# Designing a minibinder against a DUF1311 protein

The target is the DUF1311 domain-containing protein from Luteibacter anthropi.

Target sequence: MWCKSISAVLLFTTILNSSVALAKQSSADRPAEIGLRLSYQECINASGGVNPAMRDCMSVEFAFQDERLNAVYKKLMGTLVAEEKQLLRNEERSWIRHKDAACSAGDEPGQTDEVTAYDCVVIETARRAQELEHRIGK

Starting minibinder: MRRDELVEELRSRLKQEPGYPPHMSLLEWESYLEDDDDDDLFSRFSFSSSAREIYREFKEKFKAAP

Folding the sequences together gives this model.
């Protein structure tokens, strides 16, 4: 088959590959996808909707996710040159402001407002940790 | 003591103070220690005089750290 010398098979695979641009649309809101532990959901379920019990669950998961975020932030920082370190630092300050605005309990919060805000902080912390972990993988 | 160790120690010390705000991240404490203006922190939270002294001590140590 004289057509076997057609390099089109070899070349147009690279064309297809270059058109597979990073269309990474996040579905990171699923608990397991952003790294929330199964024990968090089990703890919340077992709380029966009782605010103090839910806060206890959130406290445990927050400690884990905050340690996770801090660890990946330090690791990512260790890979960066000085200008990139400053950019990441500013980015995290902006993320803190985003988290505070998105997870605000309001001016006169009740217990339900406070636990809603706490759950929001847990989720935002896990999502941010995942985002930074993906940057190390890139 | 390194800056990251100071941040962890500050949070550990402040957790023992009455009225410690829940869910303060290590990155948030680091951000406050790096800033020259503490008005946002003290406007958001009601700290005892003991907690404020602890924070000031760590701010000075943080400025002096390499």

Every structure and binding outcome here is a computational prediction, not a measurement.

## Step 1: E30I

What is E30I likely to do to binding?

Prediction: Likely diminish it sharply.

Binder E30, in helix 2, only grazes target Y73, yet with isoleucine the binder has no reliable placement. So light a contact does not explain the loss. The starting design remains the incumbent, the best so far.

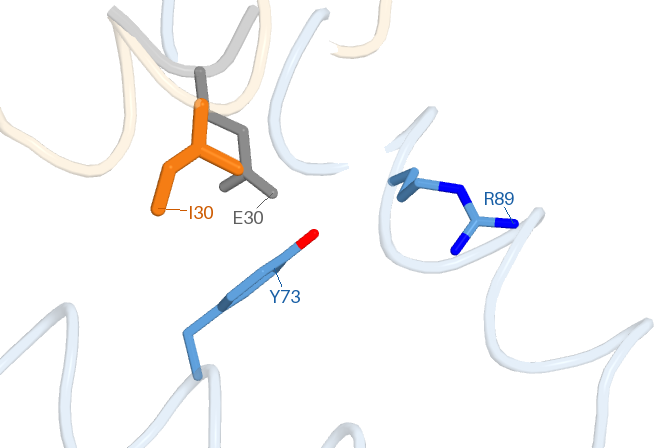
E30I near target Y73 and R89, with the old side chain gray, the new one orange and target residues blue. In every panel, a dashed line is a polar contact in that particular model; only those that persist from model to model count as bonds in the text.

## Step 2: M24I

How would you rate M24I: helpful, harmful or neutral?

Prediction: About neutral.

In the binder loop before helix 2, methionine and isoleucine both just brush target F62, so the swap probably changes little. Binder P22 gains contact with target Y118, to no clear benefit. M24 stays.

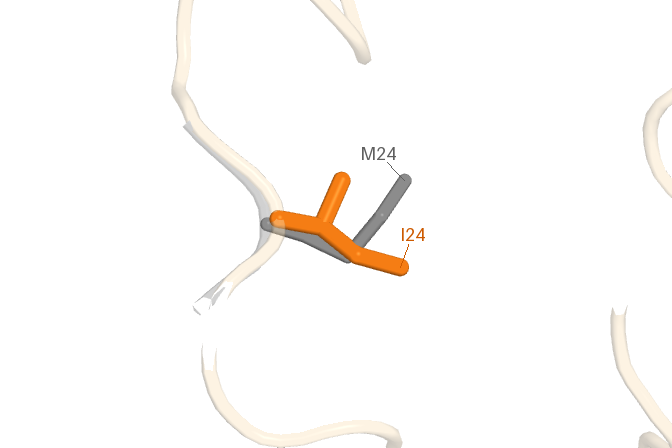
M24I, with no target residue close enough to draw.

## Step 3: L27E/E34A

Is L27E/E34A tolerated without loss of affinity?

Prediction: No, much affinity is lost.

Both positions lie in binder helix 2. L27 rests against target L69 and Y73, while E34 forms salt bridges with target R89 and R93. The variant cannot be docked with confidence and is dropped. Putting a charge against a hydrophobic patch could be costly, as could removing the salt bridges, and this step cannot separate the two.

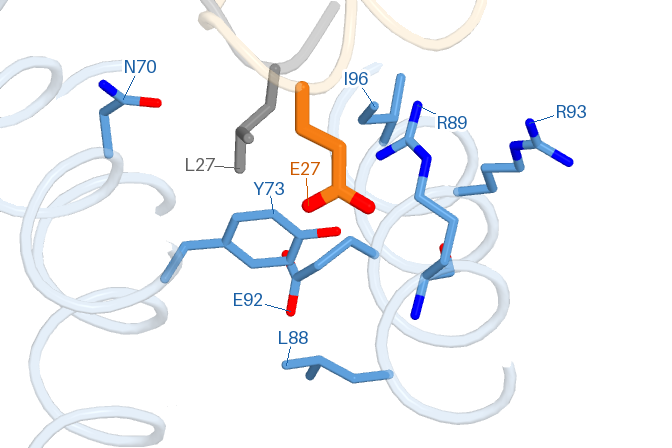
L27E, laid onto the earlier design's pose, with target residues including Y73, R89 and I96.

## Step 4: E34N

Does the E34N variant bind more tightly than the incumbent?

Prediction: No, about as tightly.

Asparagine gives up the salt bridges to target R89 and R93 and makes no lasting contact of its own. Those bridges seem dispensable, perhaps because water competes well for exposed charges. That casts suspicion on L27E in step 3, though it does not prove the case. E34 stays.

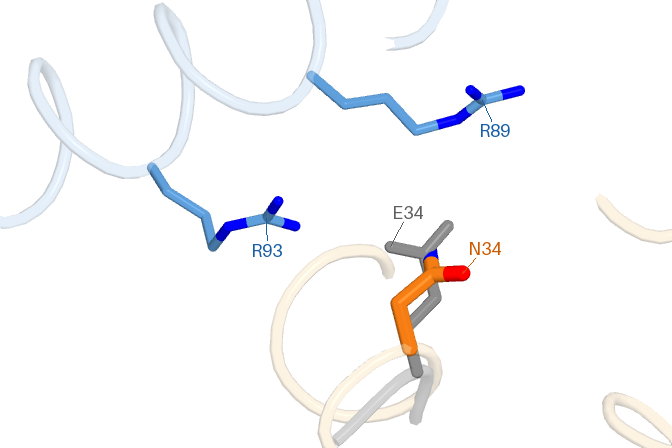
E34N beside target R89 and R93.

## Step 5: R44I

What verdict would you give R44I?

Prediction: Unfavourable; binding goes down.

R44, in binder helix 3, pairs with target D100. Isoleucine cannot complement that charge, and the modelled binding mode becomes uncertain. This salt bridge may help hold the binder in place, and R44 is retained.

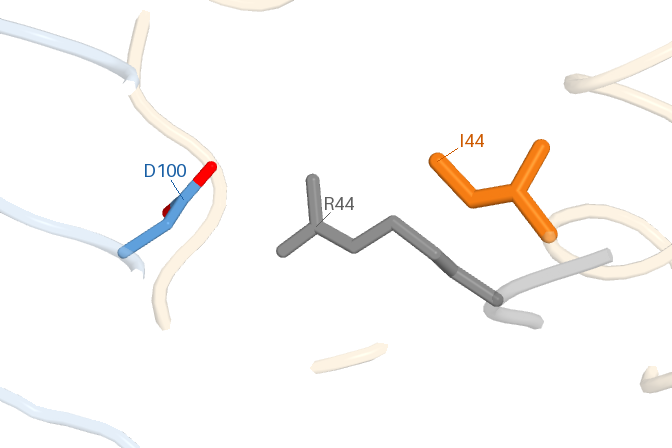
R44I, laid onto the earlier design's pose, near target D100.

## Step 6: S25T

What should we expect S25T to do to binding?

Prediction: Likely enhance it.

Binder S25, in the loop leading into helix 2, makes only glancing contact with target F62 and D66. Threonine packs against F62. Its extra methyl group plausibly supplies a nonpolar surface for the aromatic ring while adding little bulk. The S25T variant becomes the incumbent.

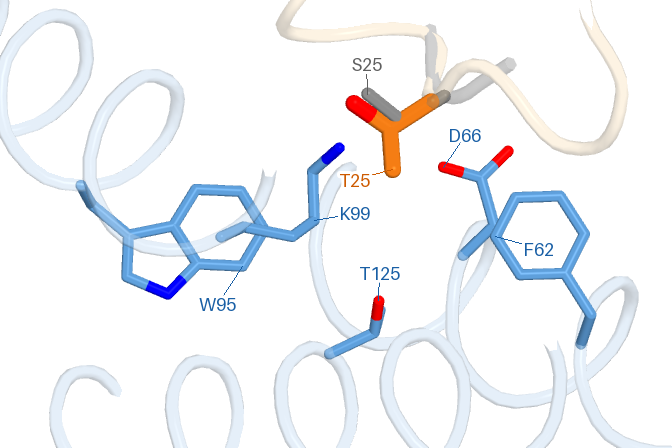
S25T with target residues including F62 and D66.

## Step 7: T25R/L27M

Does T25R/L27M help, hurt or leave binding alone?

Prediction: It hurts badly.

In the incumbent, binder T25 sits against target F62, and binder L27 against target L69 and Y73. With a long, charged arginine and a flexible methionine in their places, no convincing complex emerges. Either mutation could spoil the fit, so neither can take the blame alone. Both are discarded.

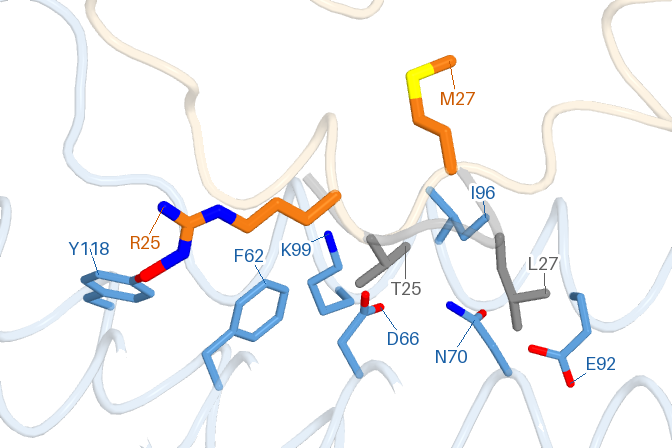
T25R/L27M with target residues including F62, D66 and I96.

## Step 8: D4I

Can the binder take D4I without losing affinity?

Prediction: No, affinity is lost.

D4, in binder helix 1, forms a salt bridge with target K74. Isoleucine hardly reaches that lysine, so the likely cost is a charge pair lost with no real packing in return. D4 stays.

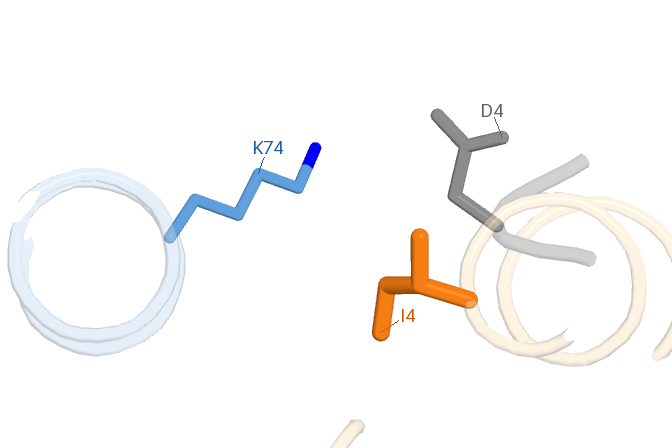
D4I beside target K74.

## Step 9: R11K

Does R11K give a tighter binder than the incumbent?

Prediction: No, a far weaker one.

R11, also in binder helix 1, forms a salt bridge with target D66. Lysine keeps the positive charge but holds no stable contact. Arginine's longer reach and its flat guanidinium group, which can donate two hydrogen bonds to a carboxylate, probably matter here. R11 is kept.

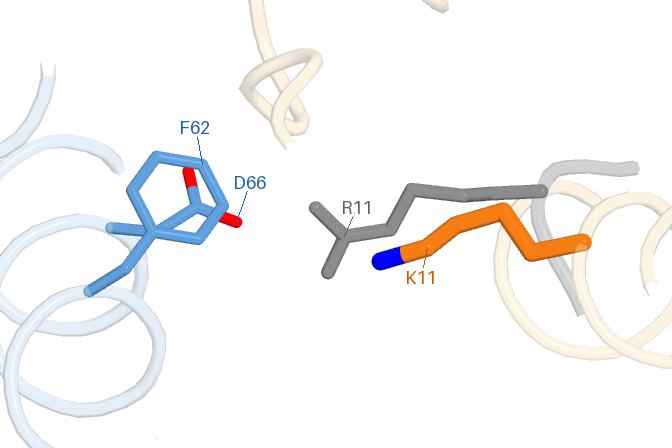
R11K near target F62 and D66.

## Step 10: S31L

What is your verdict on S31L?

Prediction: Strongly favourable; binding goes up by a wide margin.

S31, in binder helix 2, hydrogen-bonds to target R93. Leucine instead nestles against target R89, E92 and R93. These residues have charged tips but hydrocarbon stems, and covering the stems plausibly outweighs the lost hydrogen bond. Although binder H23 loses contact with target F62, this variant is the new incumbent, carrying S25T/S31L.

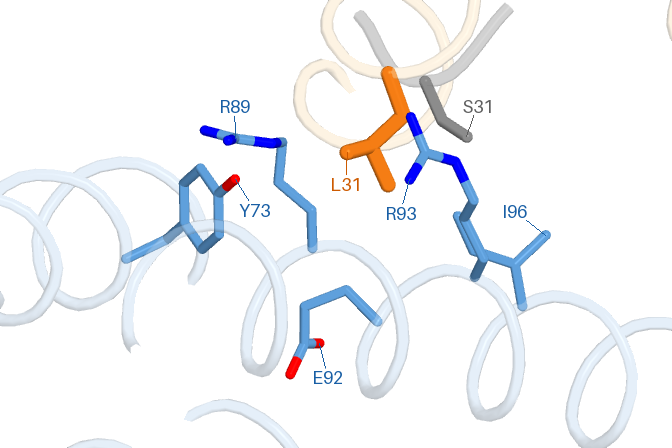
S31L among target Y73, R89, E92, R93 and I96.

## Step 11: H23T

How is H23T likely to affect binding?

Prediction: Likely little or not at all.

H23, in the binder loop, leans on target Y118. Threonine preserves that contact and adds one with target V121. A small neutral side chain evidently can stand in for the ring, but it brings no clear gain, so H23 stays.

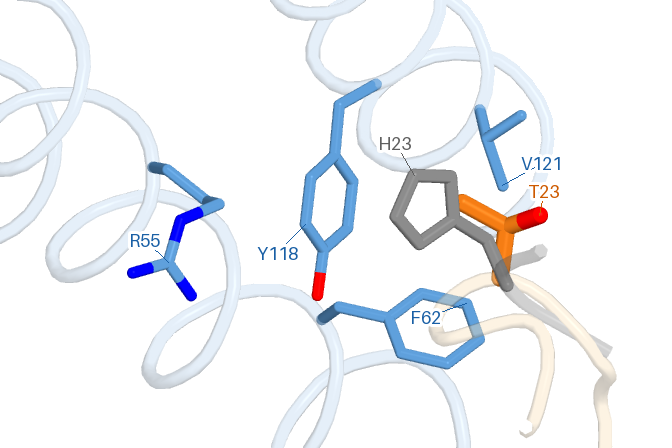
H23T near target R55, F62, Y118 and V121.

## Step 12: E8R

Would you rate E8R as helping, hurting or neutral?

Prediction: It hurts, and by a lot.

E8, in binder helix 1, pairs with target K74 in the starting design, but in the incumbent it lies near the like charge of target E67. Arginine turns that repulsion into a salt bridge. Binder H23 also gains packing on target V121, and binder L27 on target W95.

However, the bridge between binder R44 and target D100 disappears. That loss may contribute, although the contacts do not fully explain so large a drop. The incumbent stands.

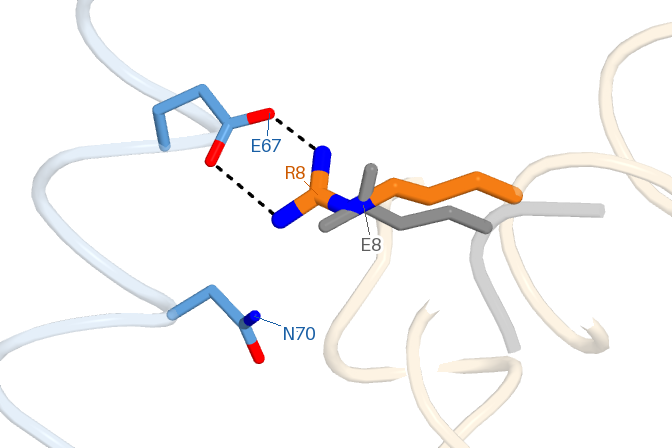
E8R beside target E67 and N70.

## Step 13: H23D

Is H23D tolerated with affinity intact?

Prediction: No, affinity falls steeply.

Aspartate gives up the binder loop's packing on target Y118 and only skims target F62. The whole binder shifts. Its Y20 meets target E114 and its L27 meets target W95, while its K59 approaches the like charge of target K99. Binder E8 leaves target E67, and binder R44 loses target D100.

Since threonine is tolerated, the trouble is probably a short, charged side chain facing a largely nonpolar patch. H23 is retained.

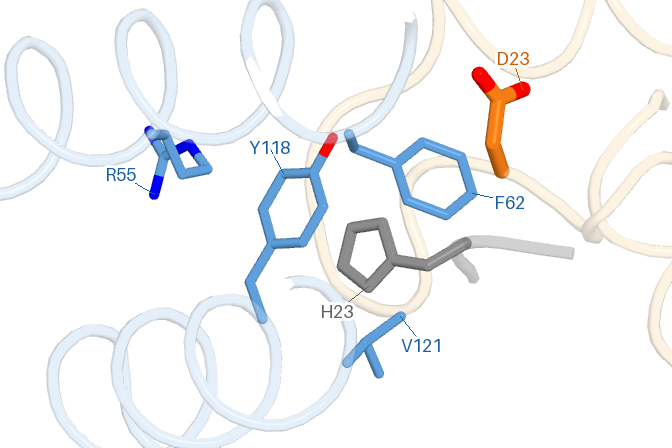
H23D near target R55, F62, Y118 and V121.

## Step 14: L26A

Does the L26A variant hold the target more tightly than the incumbent does?

Prediction: No, less tightly.

L26, early in binder helix 2, makes a backbone hydrogen bond to target D66 and packs against target D66 and N70. Alanine keeps the bond and the N70 contact but loses the packing on D66, suggesting that leucine's bulk is useful.

Elsewhere, binder H23 gains target V121 and binder E8 moves away from target E67, but binder D35 loses its salt bridge with target R93. L26 stays.

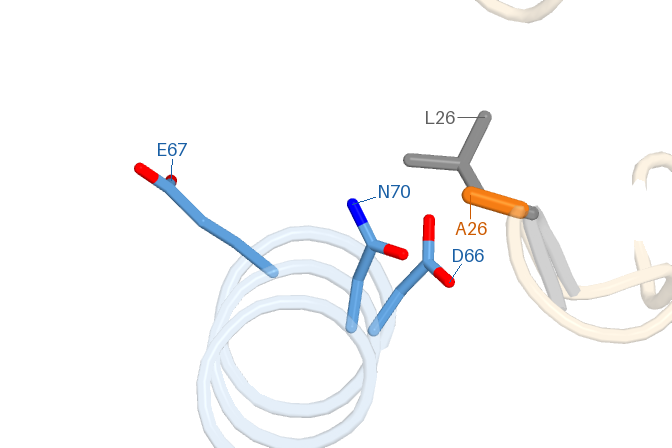
L26A with target D66, E67 and N70.

## Step 15: L26N/E34D

What verdict does L26N/E34D deserve?

Prediction: Unfavourable; binding declines.

At binder position 26, asparagine keeps the backbone bond to target D66 and the packing on target N70, and adds a hydrogen bond to N70. Like alanine, it stops packing on D66. Farther along helix 2, D34 bridges to target R89 and R93, where E34 reaches only R89.

Again binder E8 leaves target E67, and binder D35 loses target R93. The resemblance to L26A points toward the missing leucine, but neither mutation is tested alone. The pair is dropped.

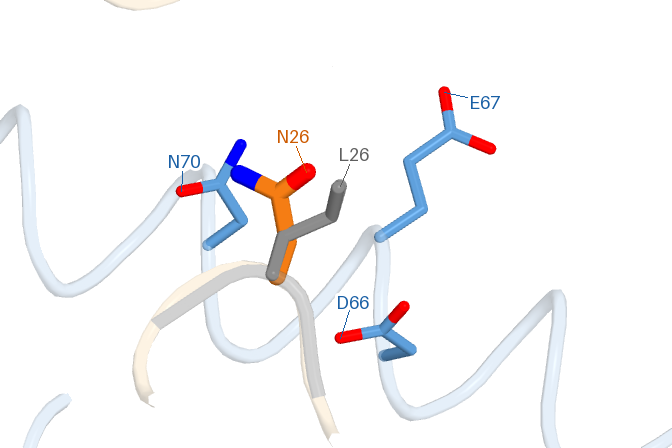
L26N with target D66, E67 and N70.

## Step 16: E8R/P22E

What is E8R/P22E likely to do to binding?

Prediction: Likely enhance it.

As in step 12, binder R8 replaces the repulsion with target E67 by a salt bridge, but now binder R44 keeps its bridge to target D100. At position 22 in the binder loop, neither proline nor glutamate has a persistent target contact.

Adding P22E thus reverses the outcome of E8R alone, for no reason visible in its own contacts. It might alter the loop's flexibility or the binder's charge balance. P22E is untested by itself, so the gain belongs to the pair, and this variant becomes the incumbent.

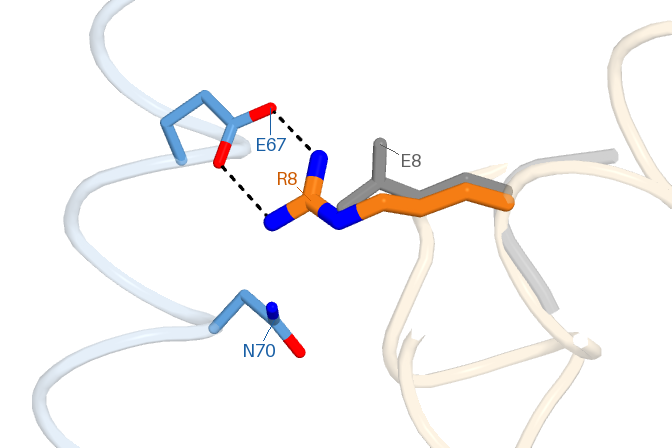
E8R beside target E67 and N70.

## The best design

The best design carries E8R/P22E/S25T/S31L. It is predicted to bind far better than the starting design, and its interface is modelled with confidence.

Final sequence: MRRDELVRELRSRLKQEPGYPEHMTLLEWELYLEDDDDDDLFSRFSFSSSAREIYREFKEKFKAAP

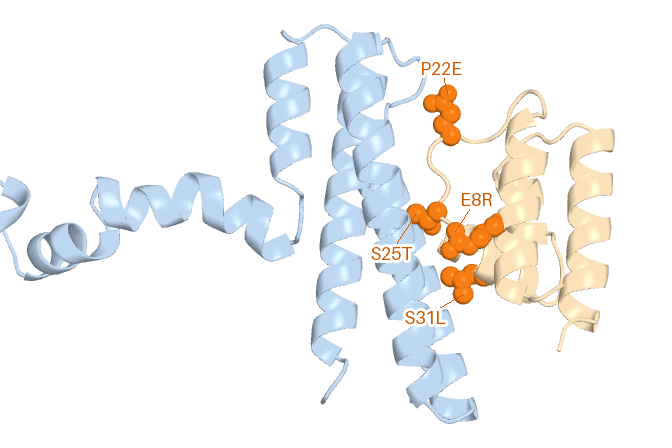
The final complex, with the target pale blue, the binder pale orange and side chains that differ from the start as orange spheres.

## What this target wants from a binder

The predictions favour a core of packing from binder helix 2 and the loop before it, against the target's helices. The clearest single gains come from leucine at 31, against target R89, E92 and R93, and threonine at 25, against target F62. Leucine is also favoured at 26, against target D66 and N70. L27, on target L69, Y73 and E92, looks worth keeping, although it is only ever changed alongside another residue. Position 23 accepts histidine or threonine against target Y118.

Around this core, the models favour specific charge pairs: binder R11 with target D66, binder R44 with target D100, and binder R8 with target E67, the last only in company with E22. Binder E30 pairs with target K74 in the final model, and both E30 and D4 are preferred to isoleucine. Binder E28, D35 and D40 also pair with target K99, R93 and R97 respectively, but are untested. Positions 24 and 34 appear more forgiving.

The predictions argue against aspartate at 23, lysine at 11, alanine at 26, and isoleucine in place of the charges at 4, 30 or 44. They also discourage judging a mutation by the polar contacts it adds, since a new salt bridge or hydrogen bond can accompany weaker predicted binding overall.